The starting design is a 118-residue nanobody modelled against a bacterial peptidase M17 leucyl aminopeptidase N-terminal domain-containing protein. Every structure and every verdict on binding here comes from computation, not from experiment.

Target sequence: MNVSTHELGLGGLDSLREVDALCLFVAEDDRPLPGIAGYVDWRLCGALSRVLQSGFFVGSRDDSLLLPSDGGFTVPRVFVLGLGRRGGMDAAALGEALASAGQVLARAKVDAVALEIPGQGALDDSARLSAFQERFLPAFKGKKVAVLADKEFARRLPSRKG

Starting nanobody: EVQLVESGGGLVQPGGSLRLSCTASGMIDGIVAMGWYRQAPGNQRELAATITSDGDTTYADSVKGRFTISRDKNTVYLQMNSLKPEDTAVYYCHLFLRISPRLIELYWGQGTQVTVSS

The predicted pose of the binder on its target:
């Protein structure tokens, strides 16, 4: 597995190299945008918030949106995956969101992706990691995955032998 | 790749009219919505008008009653009447295109300048 970890924040976003897509997860009622989605929206001068305000993408489960980065990052494409309603998220819902993201990204021929693993606050780190390993990583077997995470979560992530 | 070709901008006196057009080239089926955002110097890009594939329209409050958006297949038009200096901006065509059952892609045009000045 080629999994790297990066700081959860603007510094981590700016440290991404050789990543061809950033994958965000947004719930229908994530206002203001939390986590890395908020930092990305800041760097895109509010472009994601304006799309959400328009109503054409609101974060519904199994919906996704592709935005260009327009030079705001070194990463050229920003995928946004809907989580549906906040609250009540369980391991099954998290797994389905991660599997859906993997399929969308694979179909778009993404070979190197960065993401923040969703579910913080709703599920513990062990459940989040298990869902990521079981439902997302299979779509990126032999490909690069960069995880934006705090230090405590990052210690749980698998790394390349070495 | 889909390209958005914009035309119709320019310089006009207050009270005048312009008609913008935007054509999505290289496109196949799947238009969800088209429209314009605008960006005045020093400001963030804001919605001016949008129209969905079902024909539903949305306008910014500042342009209601003066701007009319319409669509004919892959071309969207913005009729701008009673133009004011505060309408001066770069107008960016946008397209929301469904490229697979679960993925919508957003495309932007290059922008066309509208200047309203004596």
């Amino acid at each position: 597995m080629n999994v790297s970890t990066h700081e959860l924040g603007l510094g981590g976003l700016d440290s991404l190299r050789e990543v061809d897509a950033l994958c965000l997860f947004v719930a229908e009622d994530d206002r203001p945008l939390p986590g890395i989605a908020g930092y990305v929206d800041w760097r895109l001068c509010g472009a994601l918030s304006r799309v959400l305000q328009s109503g054409f993408f609101v974060g519904s489960r199994d919906d996704s949106l592709l935005l260009p980065s327009d030079g705001g990052f070194t990463v050229p494409r920003v995928f946004v995956l809907g989580l549906g309603r906040r609250g009540g998220m369980d391991a099954a819902a998290l797994g389905e969101a991660l599997a859906s993201a993997g399929q969308v990204l694979a179909r778009a021929k993404v070979d190197a992706v960065a993401l923040e693993i969703p579910g913080q606050g709703a599920l513990d780190d062990s459940a989040r990691l298990s869902a990521f390993q079981e439902r997302f990583l299979p779509a990126f077997k032999g490909k690069k995955v960069a995880v934006l995470a705090d230090k405590e979560f990052a210690r749980r992530l698998p790394s390349r032998k070495g | 790749e889909v390209q958005l070709v914009e035309s119709g901008g320019g310089l006009v006196q207050p009270g005048g009219s312009l008609r913008l057009s935007c054509t999505a080239s290289g496109m196949i089926d799947g238009i969800v919505a088209m429209g314009w955002y605008r960006q005045a110097p020093g400001n963030q890009r804001e919605l001016a008008a949008t129209i969905t594939s079902d024909g539903d329209t949305t306008y910014a409050d500042s342009v209601k009653g003066r701007f009319t958006i319409s669509r004919d297949k892959n071309t969207v038009y913005l009729q701008m009447n009673s133009l004011k200096p505060e309408d001066t901006a770069v107008y960016y065509c946008h397209l929301f295109l469904r490229i697979s059952p679960r993925l919508i892609e957003l495309y932007w045009g290059q922008g066309t300048q509208v200047t309203v000045s004596s």

Residues are numbered sequentially along each chain, not by an antibody scheme. The binder's CDR3 runs alongside a target strand, with R102, I104 and L106 making backbone hydrogen bonds to target S64 and L66. Binder L103 rests on target S64, L65, L66, F79 and V104, while binder F96 meets target V51, F56 and L65. Binder A33, T50 and T52 also gather around F56, and framework residues Y37 and R45 touch target R50.

The first step, S100D/L103Q in CDR3, ranks worse than the start. Binder S100 only grazes target R107, whereas L103 covers a largely hydrophobic patch. A polar amide there is a plausible cost, but the changes come together and the variant cannot be placed reliably on the target.

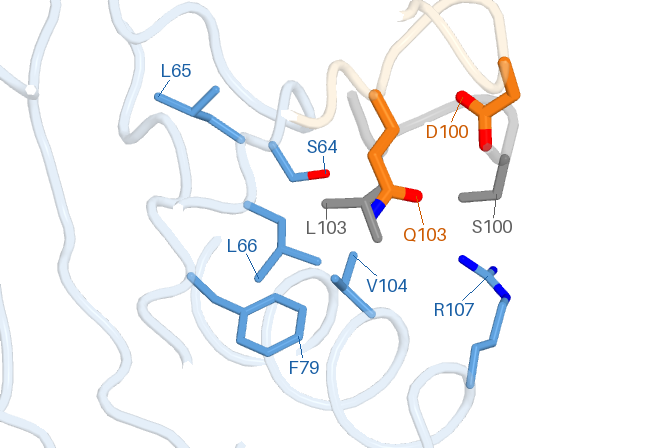
S100D/L103Q beside target S64, L65, L66, F79, V104 and R107, with old side chains gray, new ones orange and target residues blue. Here and below, any dashes link polar atoms that lie close in one sampled model; the text goes by what most predictions agree on, which may be fewer bonds.

R102H, also in CDR3, is predicted to destabilize the complex. Histidine keeps the bonds to target S64 and the contact with D62, and even adds a hydrogen bond to the D62 backbone. The contacts do not explain the setback, and arginine stays.

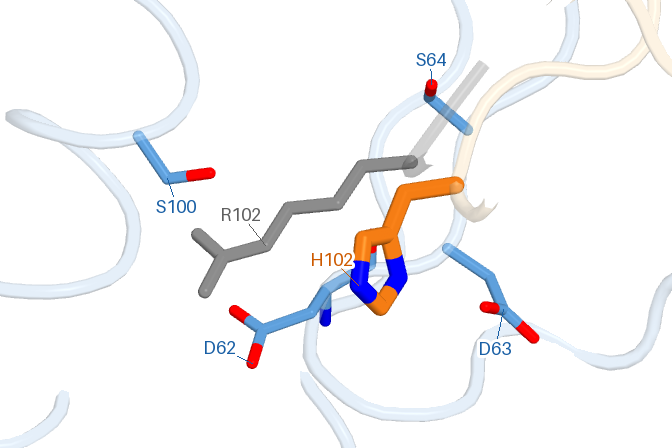
R102H with target D62, D63, S64 and S100.

T52S in CDR2 leaves the ranking about where it was. Serine lacks threonine's methyl group but still lies against target F56, and binder R102 picks up a contact with target S100. The methyl seems to matter little in this setting, and the starting design remains the current lead.

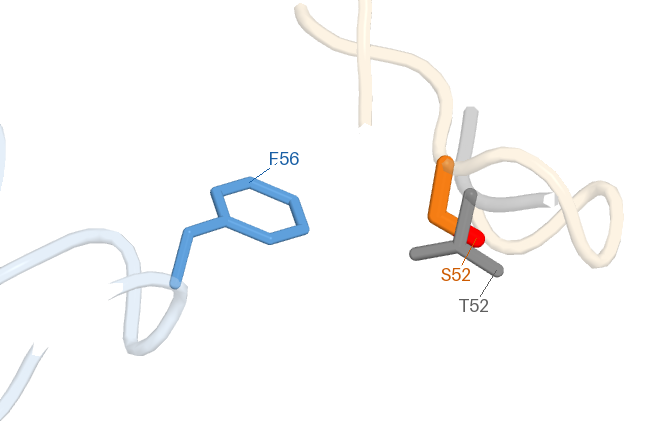
T52S next to target F56.

F96L/I104S in CDR3 comes out about level in the prediction and is not kept. Leucine at 96 holds on to target F56 but loses V51 and L65, and the hydrogen bond between binder R45 and target R50 disappears. Serine at 104 preserves the pairing with target S64 and L66, which runs through the backbone. Either change could be masking the other's effect.

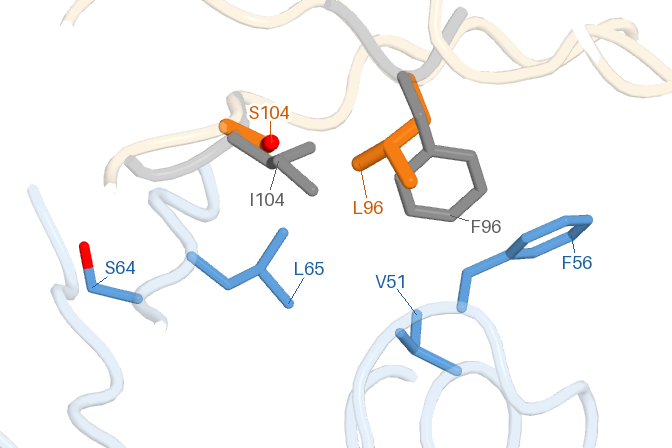
F96L/I104S among target V51, F56, S64 and L65.

For A33G in CDR1, the predicted effect is positive, and this design becomes the current lead. Alanine presses on target F56, whereas glycine hardly reaches it, and binder Y37 gains a hydrogen bond to the backbone of target R50. Removing the methyl, or freeing the backbone, may let the surrounding surface settle more comfortably.

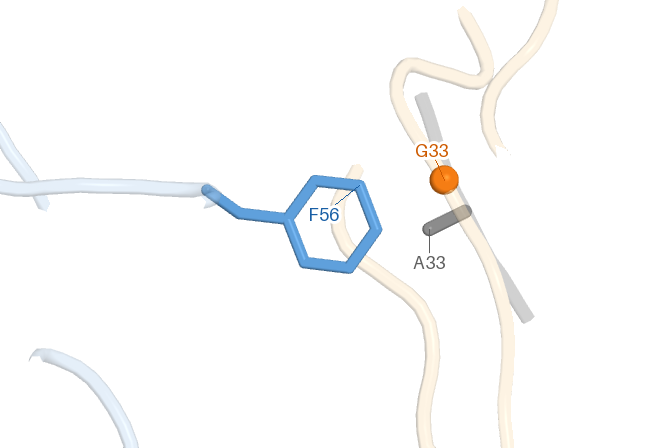
A33G beside target F56.

E105D/L106I in CDR3 comes out behind the current lead in the prediction. Aspartate touches target L66 as glutamate does. Isoleucine, however, gives up the backbone bond to L66 and the contact with target L67, lying against V51 and L65 instead. Elsewhere, binder R98 gains a salt bridge to target D63 and binder L103 loses target V104. Fraying of the strand pairing is a likely cost, though neither change is tested alone.

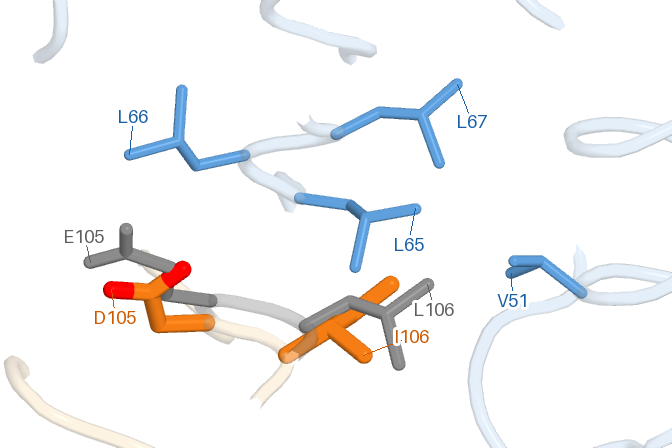
E105D/L106I with target V51, L65, L66 and L67.

I104T makes no appreciable difference to the prediction, so the current lead stands. Threonine retains the backbone bonds to target S64 and L66 and adds a contact with L65, while binder R102 touches target D62. Together with the earlier serine, this suggests that position 104 contributes mainly through its backbone.

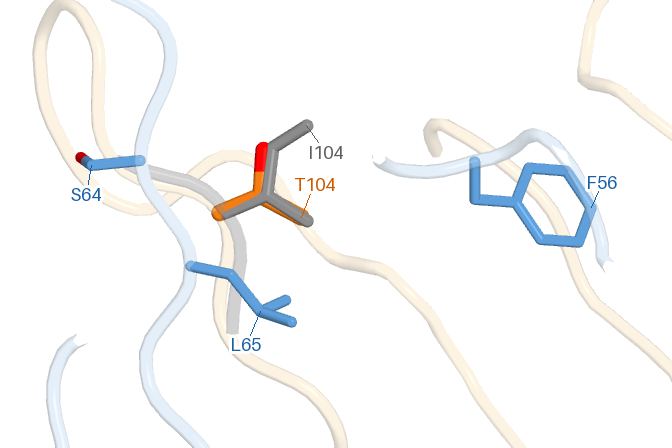
I104T near target F56, S64 and L65.

G33N ranks worse. Asparagine makes scarcely more contact with target F56 than glycine does. Binder T50 and T52 both lose that ring, although I104 gains it, and binder Y37 loses its bond to target R50. The larger, polar side chain appears to disturb its neighbours while offering little of its own.

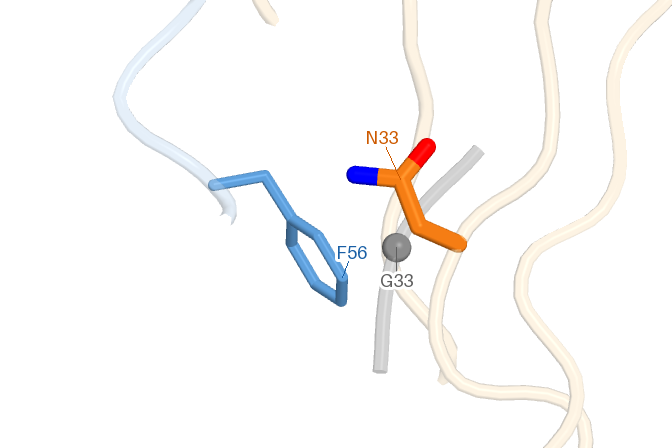
G33N beside target F56.

The predicted effect of R102L is negative. In the current lead, the arginine hydrogen-bonds to S100 and Q103 on a target helix. Leucine keeps the backbone bonds to target S64 but trades those helix bonds for packing against target D62 and V104. Binder L103 loses V104, and the R98 salt bridge to target D63 appears again. Since histidine also falls short, arginine's long reach and polar tip probably suit this site.

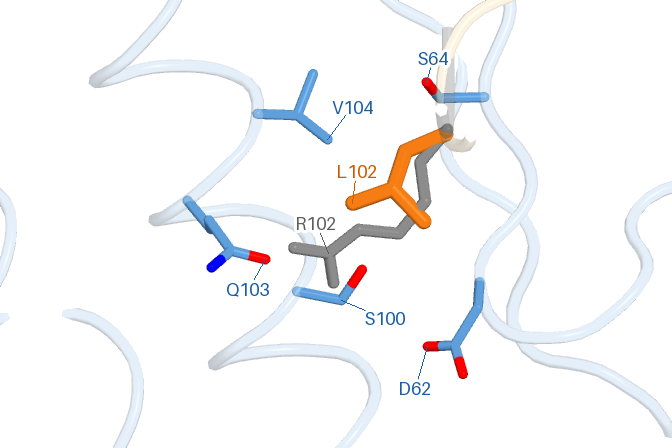
R102L with target D62, S64, S100, Q103 and V104.

E105M is predicted to destabilize the complex. Methionine still lies against target L66, but binder L103 loses its contacts with target L66, F79 and V104. The cost therefore seems indirect: a more hydrophobic residue at one position can unsettle the packing of another nearby.

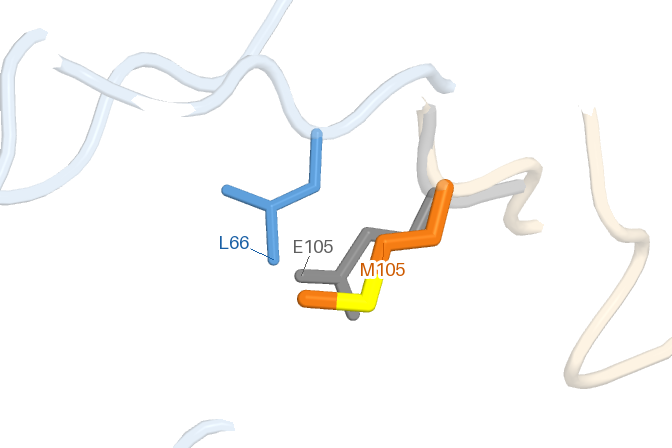
E105M against target L66.

T52S, now made with glycine at 33, comes out ahead in the prediction and joins A33G in the current lead. Serine only brushes target F56, where threonine sits against it. Binder F96 extends to target S54 and R98 forms the salt bridge with target D63, while binder L103 loses target V104. That bridge also appears in poorer variants, so it is no guarantee of a gain. Because T52S is neutral in the starting design, its benefit evidently depends on A33G, perhaps because the two together make room around F56.

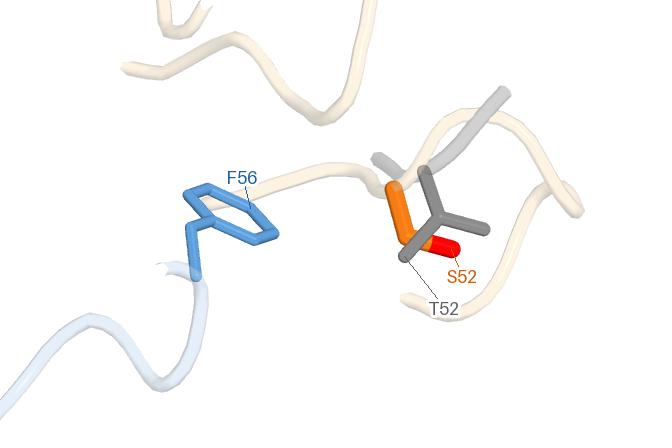
T52S beside target F56.

G33Y/E105V ranks far worse. Tyrosine lies against target R50 and F56, valine keeps the contact with target L66, and the whole binder shifts. Binder R45 leaves its packing on target R50 for C45 and a salt bridge with D70, binder R98 bonds to the backbone of target F56, and binder L47 loses target Q53. Bulk at 33 may be levering the nanobody out of position, although valine could share the blame.

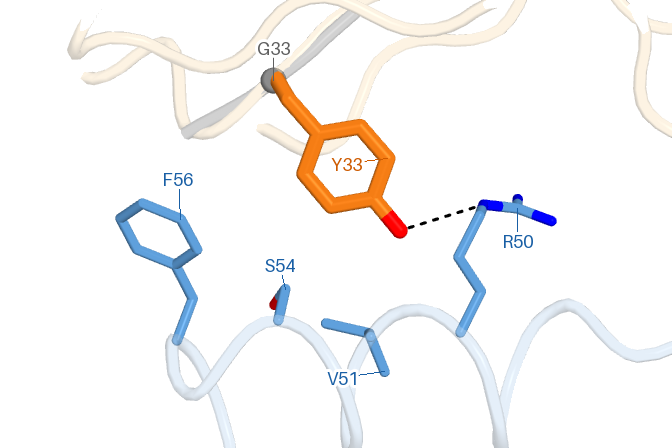
G33Y with target R50, V51, S54 and F56, the old binder laid onto the new pose.

G33S/L103P has a strongly negative predicted effect. Serine makes fuller contact with target F56 than glycine does. Proline keeps leucine's contacts with target S64, L65 and F79 and adds L66 and V104, yet binder R45 and L47 lose their packing on target R50 and Q53. Proline may strain the paired strand, and serine may crowd F56, but this step cannot separate the two.

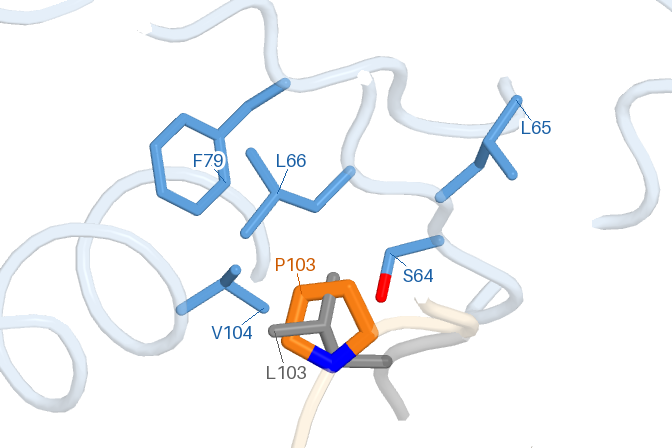
L103P among target S64, L65, L66, F79 and V104.

F96L on its own comes out far behind in the prediction. Phenylalanine spans target V51, S54, F56 and L65, whereas leucine reaches only F56. Binder S52 gains contact with F56, but L47 loses target Q53 and S54, and the R98 salt bridge breaks. The broad aromatic ring seems to anchor this arrangement. The same change is tolerated alongside I104S in the starting design, so its cost apparently depends on the surrounding sequence.

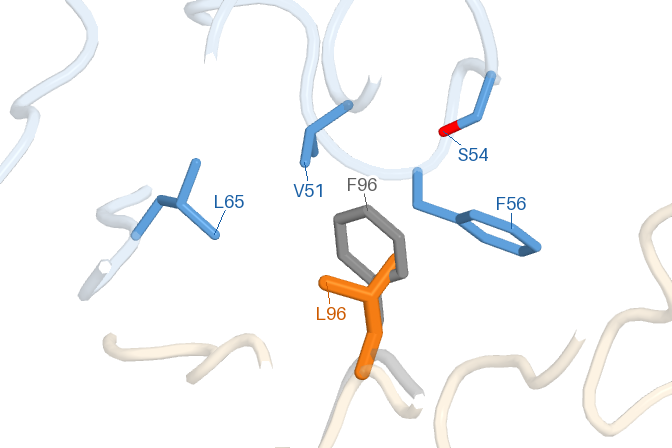
F96L with target V51, S54, F56 and L65.

S53G/D54G in CDR2 is predicted to stabilize the complex and is kept. Neither binder position touches the target consistently, before or after, so direct contacts offer no explanation. Glycines may allow the loop an easier turn next to S52, but neither change can be credited alone.

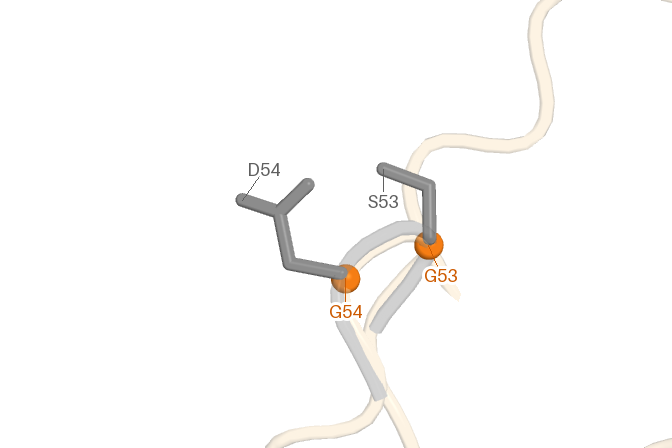
S53G/D54G, with no target residue close enough to be drawn.

The best design overall is A33G/T52S/S53G/D54G, which ranks far better than the start and has a confidently predicted interface.

Final nanobody: EVQLVESGGGLVQPGGSLRLSCTASGMIDGIVGMGWYRQAPGNQRELAATISGGGDTTYADSVKGRFTISRDKNTVYLQMNSLKPEDTAVYYCHLFLRISPRLIELYWGQGTQVTVSS

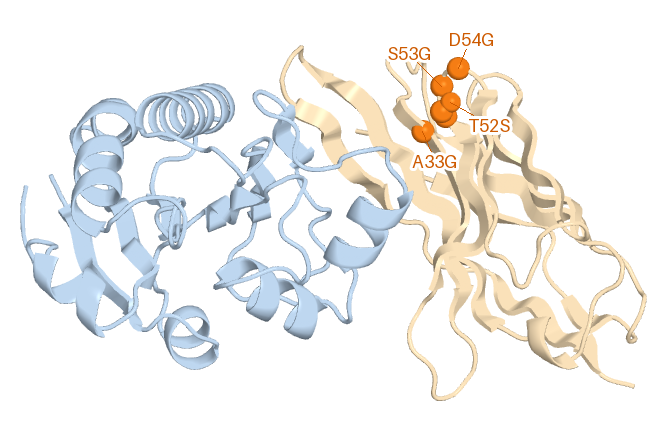
The whole final complex, with the target pale blue, the binder pale orange and the side chains that differ from the start as orange spheres.

Against this target, the predictions favor a CDR3 whose backbone pairs with target S64 and L66 through positions 102, 104 and 106. Along that stretch they prefer arginine at 102, reaching target S100 and Q103, and glutamate at 105, while 104 tolerates a smaller polar residue. Leucine looks the safest choice at 103, against target L65 and F79, and at 106, although both are replaced only in paired changes.

Around target F56, the predictions favor an aromatic ring at binder 96, glycine at 33 combined with serine at 52, and the glycine pair at 53 and 54. Framework R45 and L47 complete the interface on the target helix bearing R50, Q53 and S54. The changes to avoid are added bulk at 33, a smaller side chain at 96 once its neighbours are trimmed, and anything that loosens the strand pairing, even when it brings new contacts elsewhere.